A binder for this site on a GCN5 family acetyltransferase from Vibrionaceae must satisfy the backbone hydrogen-bonding groups of an exposed strand while accommodating a mixture of charged and nonpolar side chains on that strand, nearby loops and a helix.

Target sequence: MKSVMRLETPRLILRQLNENDATFVNALYNTEGFLTFVGDKNIRSDIDAAVYLRSTLLPMYKQPYMGLLAVEEKVTGKPVGICGLIKRDTLDDIDLGYGFFPEYQGNGFGKEAAEAMLDIARKTLAVSQVVAITHPTNSKSLKLLDNLGFQFQGQKADDPELVLLQLTF

Starting minibinder, 78 residues: MQKDYNVTIYNEPLPNGEAELVIELEGKEIERGPAIPMTEEEILKLVLRVRKKYFGDTTPFYYEADDKTGILNVVFKQ

Predicted structure:
């Protein structure tokens, strides 16, 4: 069973992914930023991307308000990245995830999408805090998280190559 | 400062086995009409109509609908 969710912000539409997004996922997950900082998910074709959607991305939608959403720019209708809330078995807190094509960075889209998701976490889910996990050399991610008000907490206990940040409401 | 408005939308069952669409704003019924299928396409059309009628064409929003219960929860951010 899954929930259906959608957001509209001033410039963006956030919608759930589906299997028709395989080409988008293939392209996004093979950007330099994703390969370097998210990790190579061994996506080498649209077929691989469809498998990854079915095995990893779509199942997240079983929990209300959870999962990575496609971020579309309203004026073009084009998907520009992903953003969403993730409930991981290994963390007590919901975490914020995001990633954007390079040509759509620096325009405030990441902040706009993330703020919309954080508002859901604060107001609808009523959680007291959200975390984020990123590589300490991912300066663009760290800058976005700083602009959103996240505070550095330390190295991730089960993966010291990553850092944990926290936003308390 | 932005204010959130909670809208709840559902098909209310009738004794004759039919249903009526009910729209509540902050728990108060503001509209009633013919039932709609709660497909993704029909939900979006409905939310956009409610936005246009009661809020504004550009009012940001989010919604969540459980296909098991058929209850649509919408937040308009004005």
């Amino acid at each position: 069973m899954k929930s259906v969710m959608r957001l509209e912000t001033p410039r963006l539409i956030l919608r759930q992914l589906n299997e028709n997004d395989a080409t988008f996922v293939n392209a996004l997950y093979n950007t330099e930023g994703f390969l370097t900082f998210v990790g190579d998910k061994n996506i080498r074709s649209d077929i691989d991307a469809a498998v990854y959607l079915r095995s990893t991305l779509l199942p997240m939608y079983k929990q209300p308000y959870m999962g990575l959403l496609a971020v579309e720019e309203k004026v073009t209708g084009k998907p520009v990245g992903i953003c969403g809330l993730i409930k991981r078995d290994t963390l007590d807190d919901i975490d914020l995830g995001y990633g954007f094509f390079p040509e759509y960075q620096g325009n405030g889209f990441g902040k706009e999408a993330a703020e919309a998701m954080l508002d859901i976490a604060r107001k609808t889910l009523a959680v007291s805090q959200v975390v984020a996990i990123t590589h300490p050399t991912n300066s663009k991610s760290l800058k976005l998280l700083d602009n959103l008000g996240f505070q550095f907490q330390g190295q991730k206990a089960d993966d010291p190559e990553l850092v944990l940040l926290q936003l308390t409401f | 400062m932005q204010k959130d408005y909670n809208v709840t939308i559902y098909n209310e069952p009738l004794p004759n086995g039919e249903a009526e669409l009910v729209i509540e704003l902050e728990g108060k019924e503001i509209e009633r009409g013919p039932a709609i299928p709660m497909t993704e396409e029909e939900i979006l059309k409905l939310v956009l109509r409610v936005r246009k009628k009661y809020f504004g064409d550009t009012t940001p929003f989010y919604y969540e609908a459980d296909d098991k219960t058929g209850i649509l929860n919408v937040v308009f951010k004005q």

All structures, and the effect of every change, are inferred from computational predictions rather than measured.

In the starting design, the binder's fourth strand pairs with target V4 to E8, while its first helix and its first and fifth strands supply flanking contacts. Each trial alters the current lead, the best design so far, and is compared with it.

## Trial 1: E40H

E40H, in the binder's first helix, is expected to reduce affinity. The glutamate forms a salt bridge with target K2 and rests against target V4, whereas the variant has no reliable predicted binding mode. Losing the negative charge may be responsible.

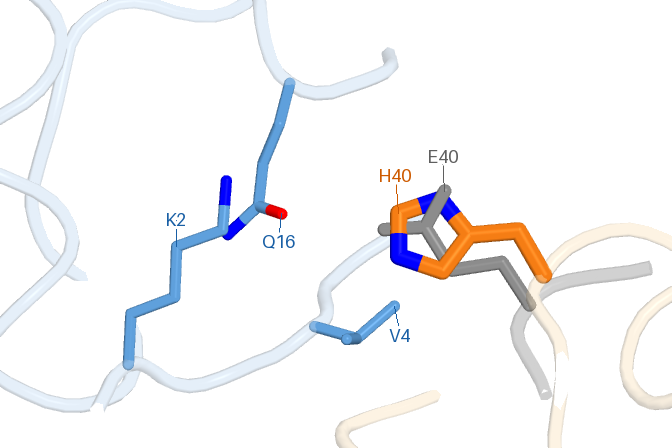
E40H, with the old side chain in gray, the new one in orange, and target K2, V4 and Q16 in blue. The close-ups each come from a single predicted structure, whose polar contacts are dashed; only those that persist from model to model count as bonds in the text.

## Trial 2: A65R

A large reduction in affinity is predicted for A65R. The alanine, on the fourth strand, shares a backbone hydrogen bond with target V4; with arginine, the binder cannot be placed confidently. A positive side chain may be poorly suited to a target segment bearing K2 and R6.

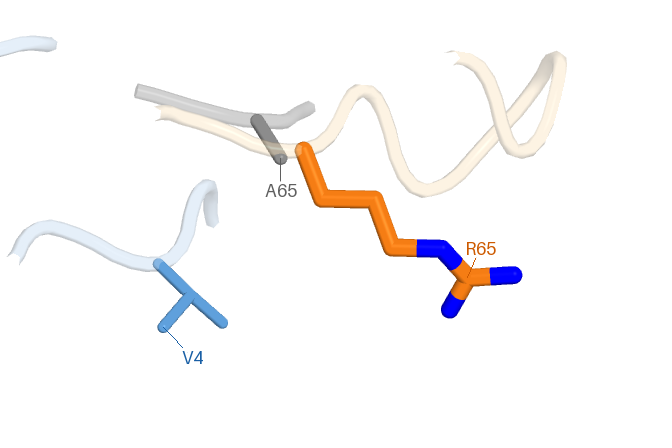
A65R beside target V4.

## Trial 3: F61K

F61K is expected to reduce affinity sharply. This fourth-strand phenylalanine lies against target E8 and pairs with its backbone. Although lysine could in principle attract E8, the complex becomes uncertain, suggesting that ring packing matters more than complementary charge.

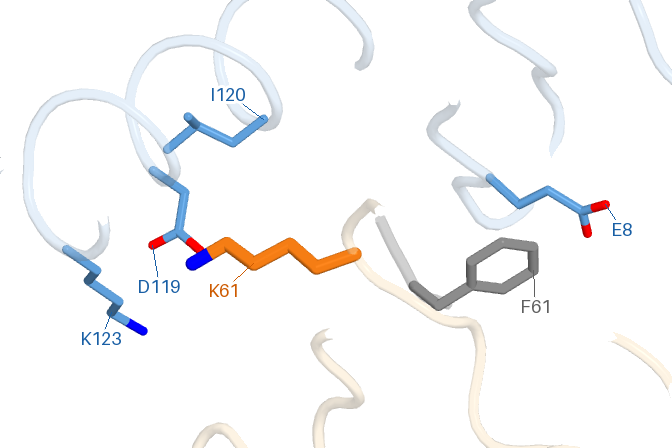
F61K laid onto the earlier design's pose, with target E8, D119, I120 and K123.

## Trial 4: Y63H

Predicted affinity falls steeply with Y63H. In the middle of the pairing strand, the tyrosine covers target M5 and R6 and bonds to the R6 backbone. Histidine yields no dependable arrangement, perhaps because its smaller, more polar ring cannot replace that packing.

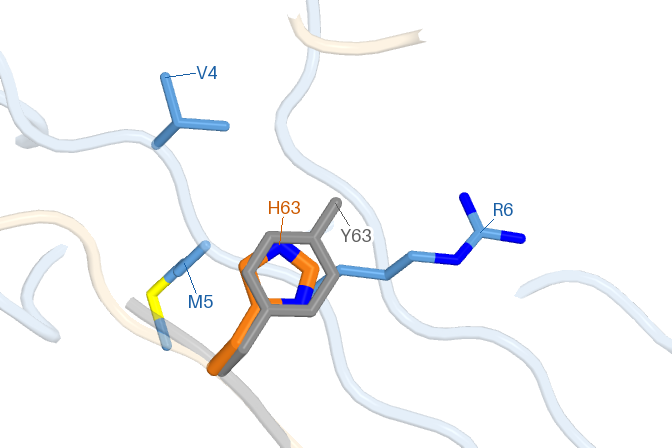
Y63H superimposed on the earlier design's pose, with target V4, M5 and R6.

## Trial 5: A65Y

A65Y is expected to leave affinity essentially unchanged. Both residues make the same backbone hydrogen bond with target V4, and the ring adds no contact. A bulky side chain appears tolerable here, but the current lead keeps alanine.

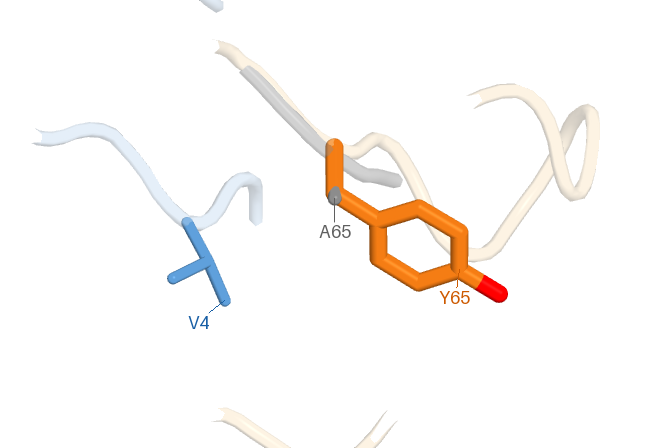
A65Y beside target V4.

## Trial 6: Y63E

Y63E is predicted to reduce affinity greatly. It removes the ring that lies on target M5 and R6, and no convincing complex results. Any attraction between glutamate and R6 apparently fails to compensate, so the starting design remains the current lead.

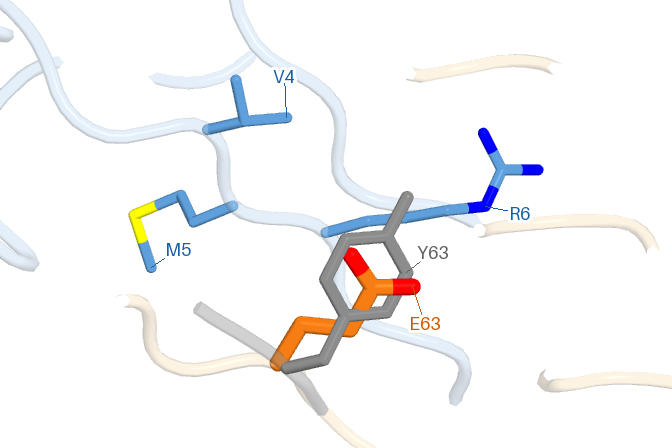
Y63E laid onto the earlier design's pose, with target V4, M5 and R6.

## Trial 7: D67G

D67G is expected to enhance affinity and is carried forward. In the loop after the pairing strand, aspartate only grazes target M1 and K2; glycine is similarly peripheral, brushing target S3 as well. These marginal contacts do not explain the gain.

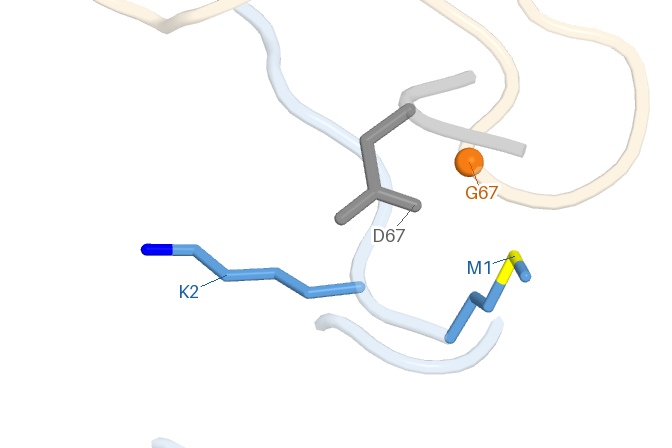
D67G near target M1 and K2.

## Trial 8: D4E

D4E, on the binder's first strand, brings a large predicted loss of affinity. The aspartate packs against target K123 and forms a salt bridge with it, close to the like-charged target D119. Glutamate preserves the charge but leaves the binder's placement unresolved. Its extra length may upset the spacing among these charges.

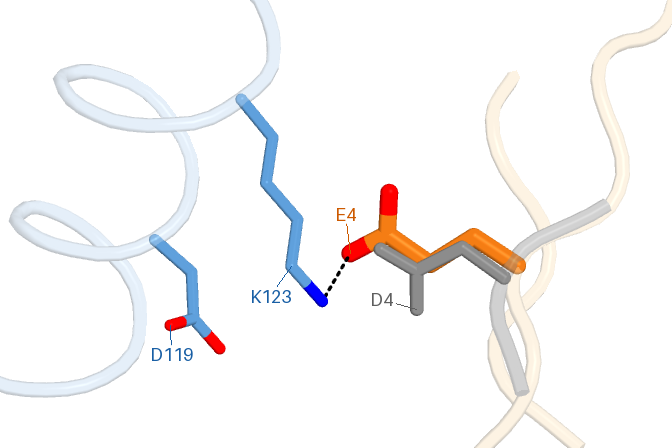
D4E with target D119 and K123.

## Trial 9: F61E

F61E is expected to reduce affinity severely. An acid replaces the ring resting on target E8, and no reliable complex is obtained. Repulsion may contribute, but because lysine also fares badly, lost nonpolar packing is the simpler shared explanation.

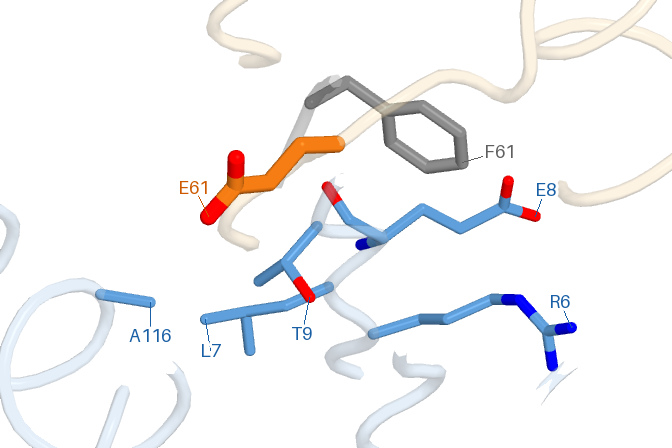
F61E superimposed on the earlier design's pose, with target R6, L7, E8 and T9.

## Trial 10: R51H

Much weaker binding is predicted for R51H. Arginine reaches from the first helix to form a salt bridge with target E8, while the variant has no well-defined docking position. Histidine, shorter and mostly neutral, probably cannot maintain that pairing.

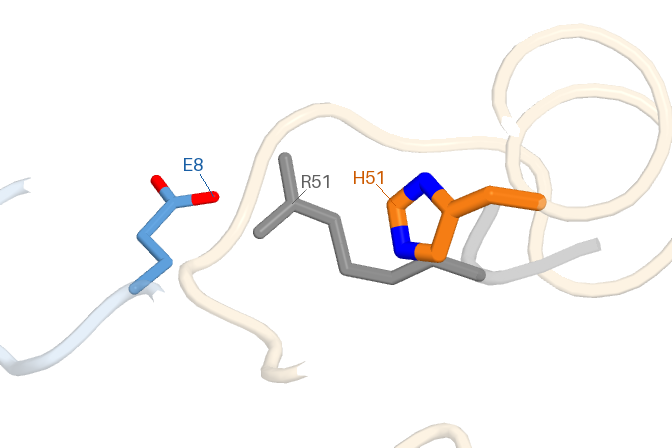
R51H with target E8.

## Trial 11: G67V

G67V is expected to enhance affinity, and valine enters the current lead. Glycine skims target M1, K2 and S3, whereas valine skims only K2. The contacts do not account for the improvement, although a branched residue might favor a useful loop shape in this background.

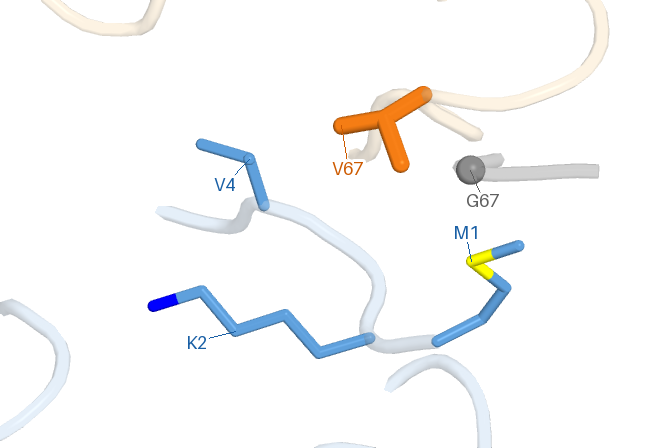
G67V near target M1, K2 and V4.

## Trial 12: Y62F

A reduction in affinity is expected from Y62F. This fourth-strand tyrosine nestles against target L7, Y65, I120 and T124 and hydrogen-bonds to T124. Phenylalanine retains the first three contacts but loses both interactions with T124, which points to a useful role for the hydroxyl.

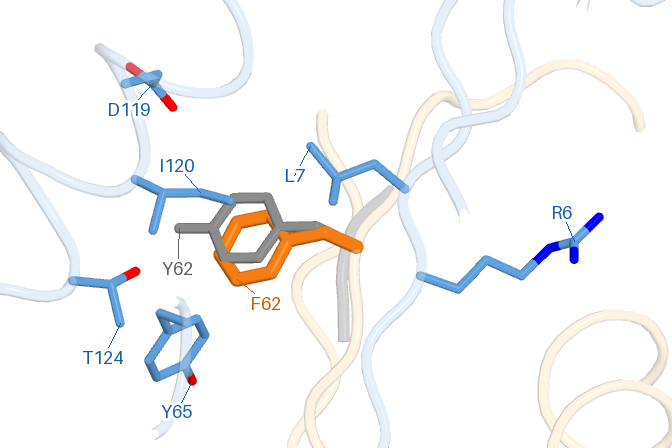
Y62F among target L7, Y65, I120 and T124.

## Trial 13: V75Y

V75Y is predicted to reduce affinity substantially. The valine, on the fifth strand, makes only glancing contact with target T124, and the variant cannot be positioned reliably. That contact alone explains little, though the larger ring may crowd the interface or disturb the binder's fold.

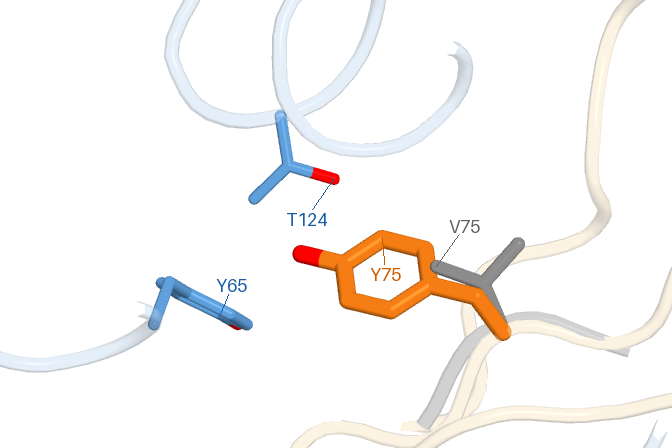
V75Y near target Y65 and T124.

## Trial 14: Y63Q

With Y63Q, expected affinity drops sharply. Tyrosine's contacts with target M5 and R6 give way to an uncertain complex. Histidine, glutamate and glutamine all retain the backbone groups needed for pairing, so their shared outcome suggests a need for the large aromatic side chain.

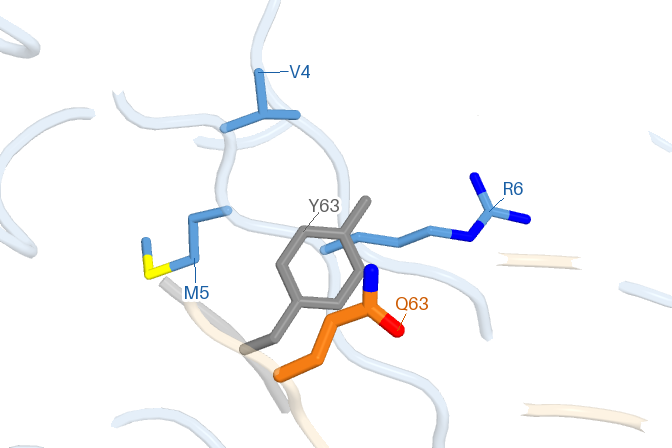
Y63Q with target V4, M5 and R6.

## Trial 15: Y62M

Y62M is expected to reduce affinity greatly. Methionine removes both the ring seated against target L7, Y65 and I120 and the hydroxyl available to target T124, leaving no trustworthy binding mode. The milder loss with phenylalanine suggests that ring shape matters beyond nonpolar character.

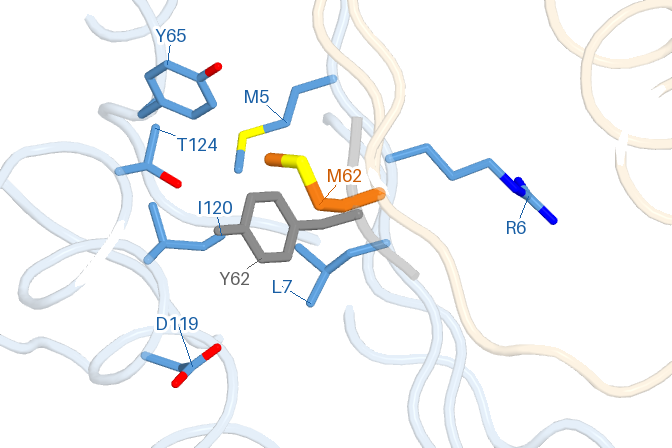
Y62M among target M5, L7, Y65, I120 and T124.

## Trial 16: E64F

Enhanced affinity is predicted for E64F, which is retained. The fourth-strand glutamate lies against target P64 and Y65; phenylalanine keeps both contacts and adds target S3. Elsewhere, binder Y63 gains packing against target V4, and binder V67 gains a backbone hydrogen bond to target S3. An uncharged ring plausibly suits the proline and tyrosine surface better than a carboxylate does.

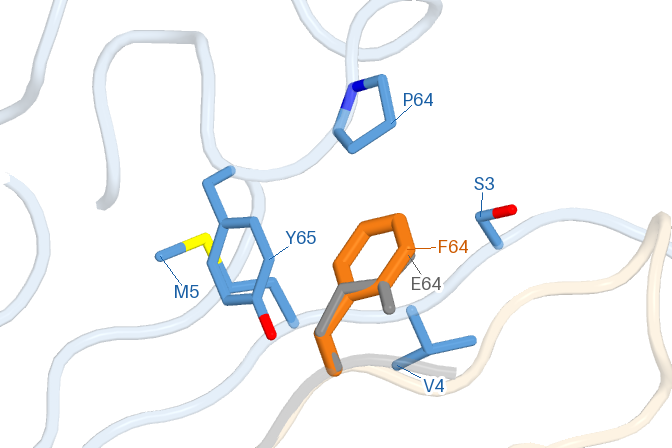
E64F with target S3, M5, P64 and Y65.

## Trial 17: V67G

V67G makes no appreciable difference to predicted affinity, so valine stays. Valine now rests on target M1 and K2. Glycine gives up that packing but keeps the backbone hydrogen bond to target S3, while binder M38 picks up contact with M1. With binder F64 present, the valine side chain seems to matter less than in trial 11.

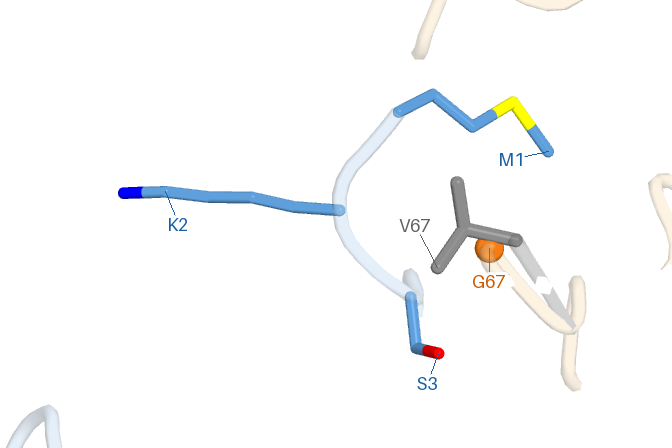
V67G near target M1, K2 and S3.

## Trial 18: A65Y

A65Y is expected to enhance affinity and is kept. Tyrosine preserves alanine's backbone pairing with target V4, and adds packing on V4 and a backbone hydrogen bond to target S3. Binder F64 also gains contact with target M5. The same change is neutral in trial 5, so its benefit appears to depend on the intervening changes at binder positions 64, 67 or both.

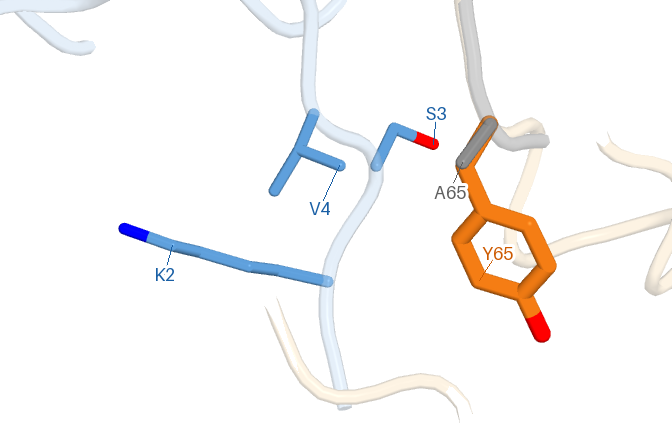
A65Y with target K2, S3 and V4.

## What the predictions favor

The best design carries E64F/A65Y/D67V. Its interface is modelled with confidence, and its expected affinity is far higher than that of the start.

Final sequence: MQKDYNVTIYNEPLPNGEAELVIELEGKEIERGPAIPMTEEEILKLVLRVRKKYFGDTTPFYYFYDVKTGILNVVFKQ

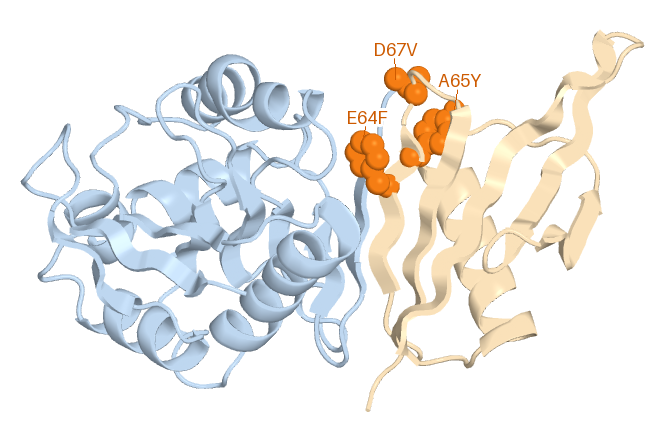
The final complex, with the target in pale blue, the binder in pale orange, and side chains that differ from the start as orange spheres.

The predictions favor an aromatic binder strand paired with the backbone of target V4, R6 and E8. Binder F61 covers target E8, binder Y63 spans target V4 to R6, and binder Y62 offers a ring to target L7, Y65 and I120 and a hydroxyl to T124. Phenylalanine suits binder position 64, against target P64 and Y65. Tyrosine helps at binder position 65 once F64 and V67 are present. At position 67, valine or glycine is preferred to aspartate.

Around this strand, the favored binder charges are a short acid at position 4 for target K123, arginine at 51 for target E8, and glutamate at 40, although the last retains only its packing on target V4 in the final model. Binder K77 pairs with target D119 but is untested. The predictions disfavor charged or smaller polar replacements at binder positions 61 and 63, loss of the ring or hydroxyl at 62, arginine at 65 and tyrosine at 75.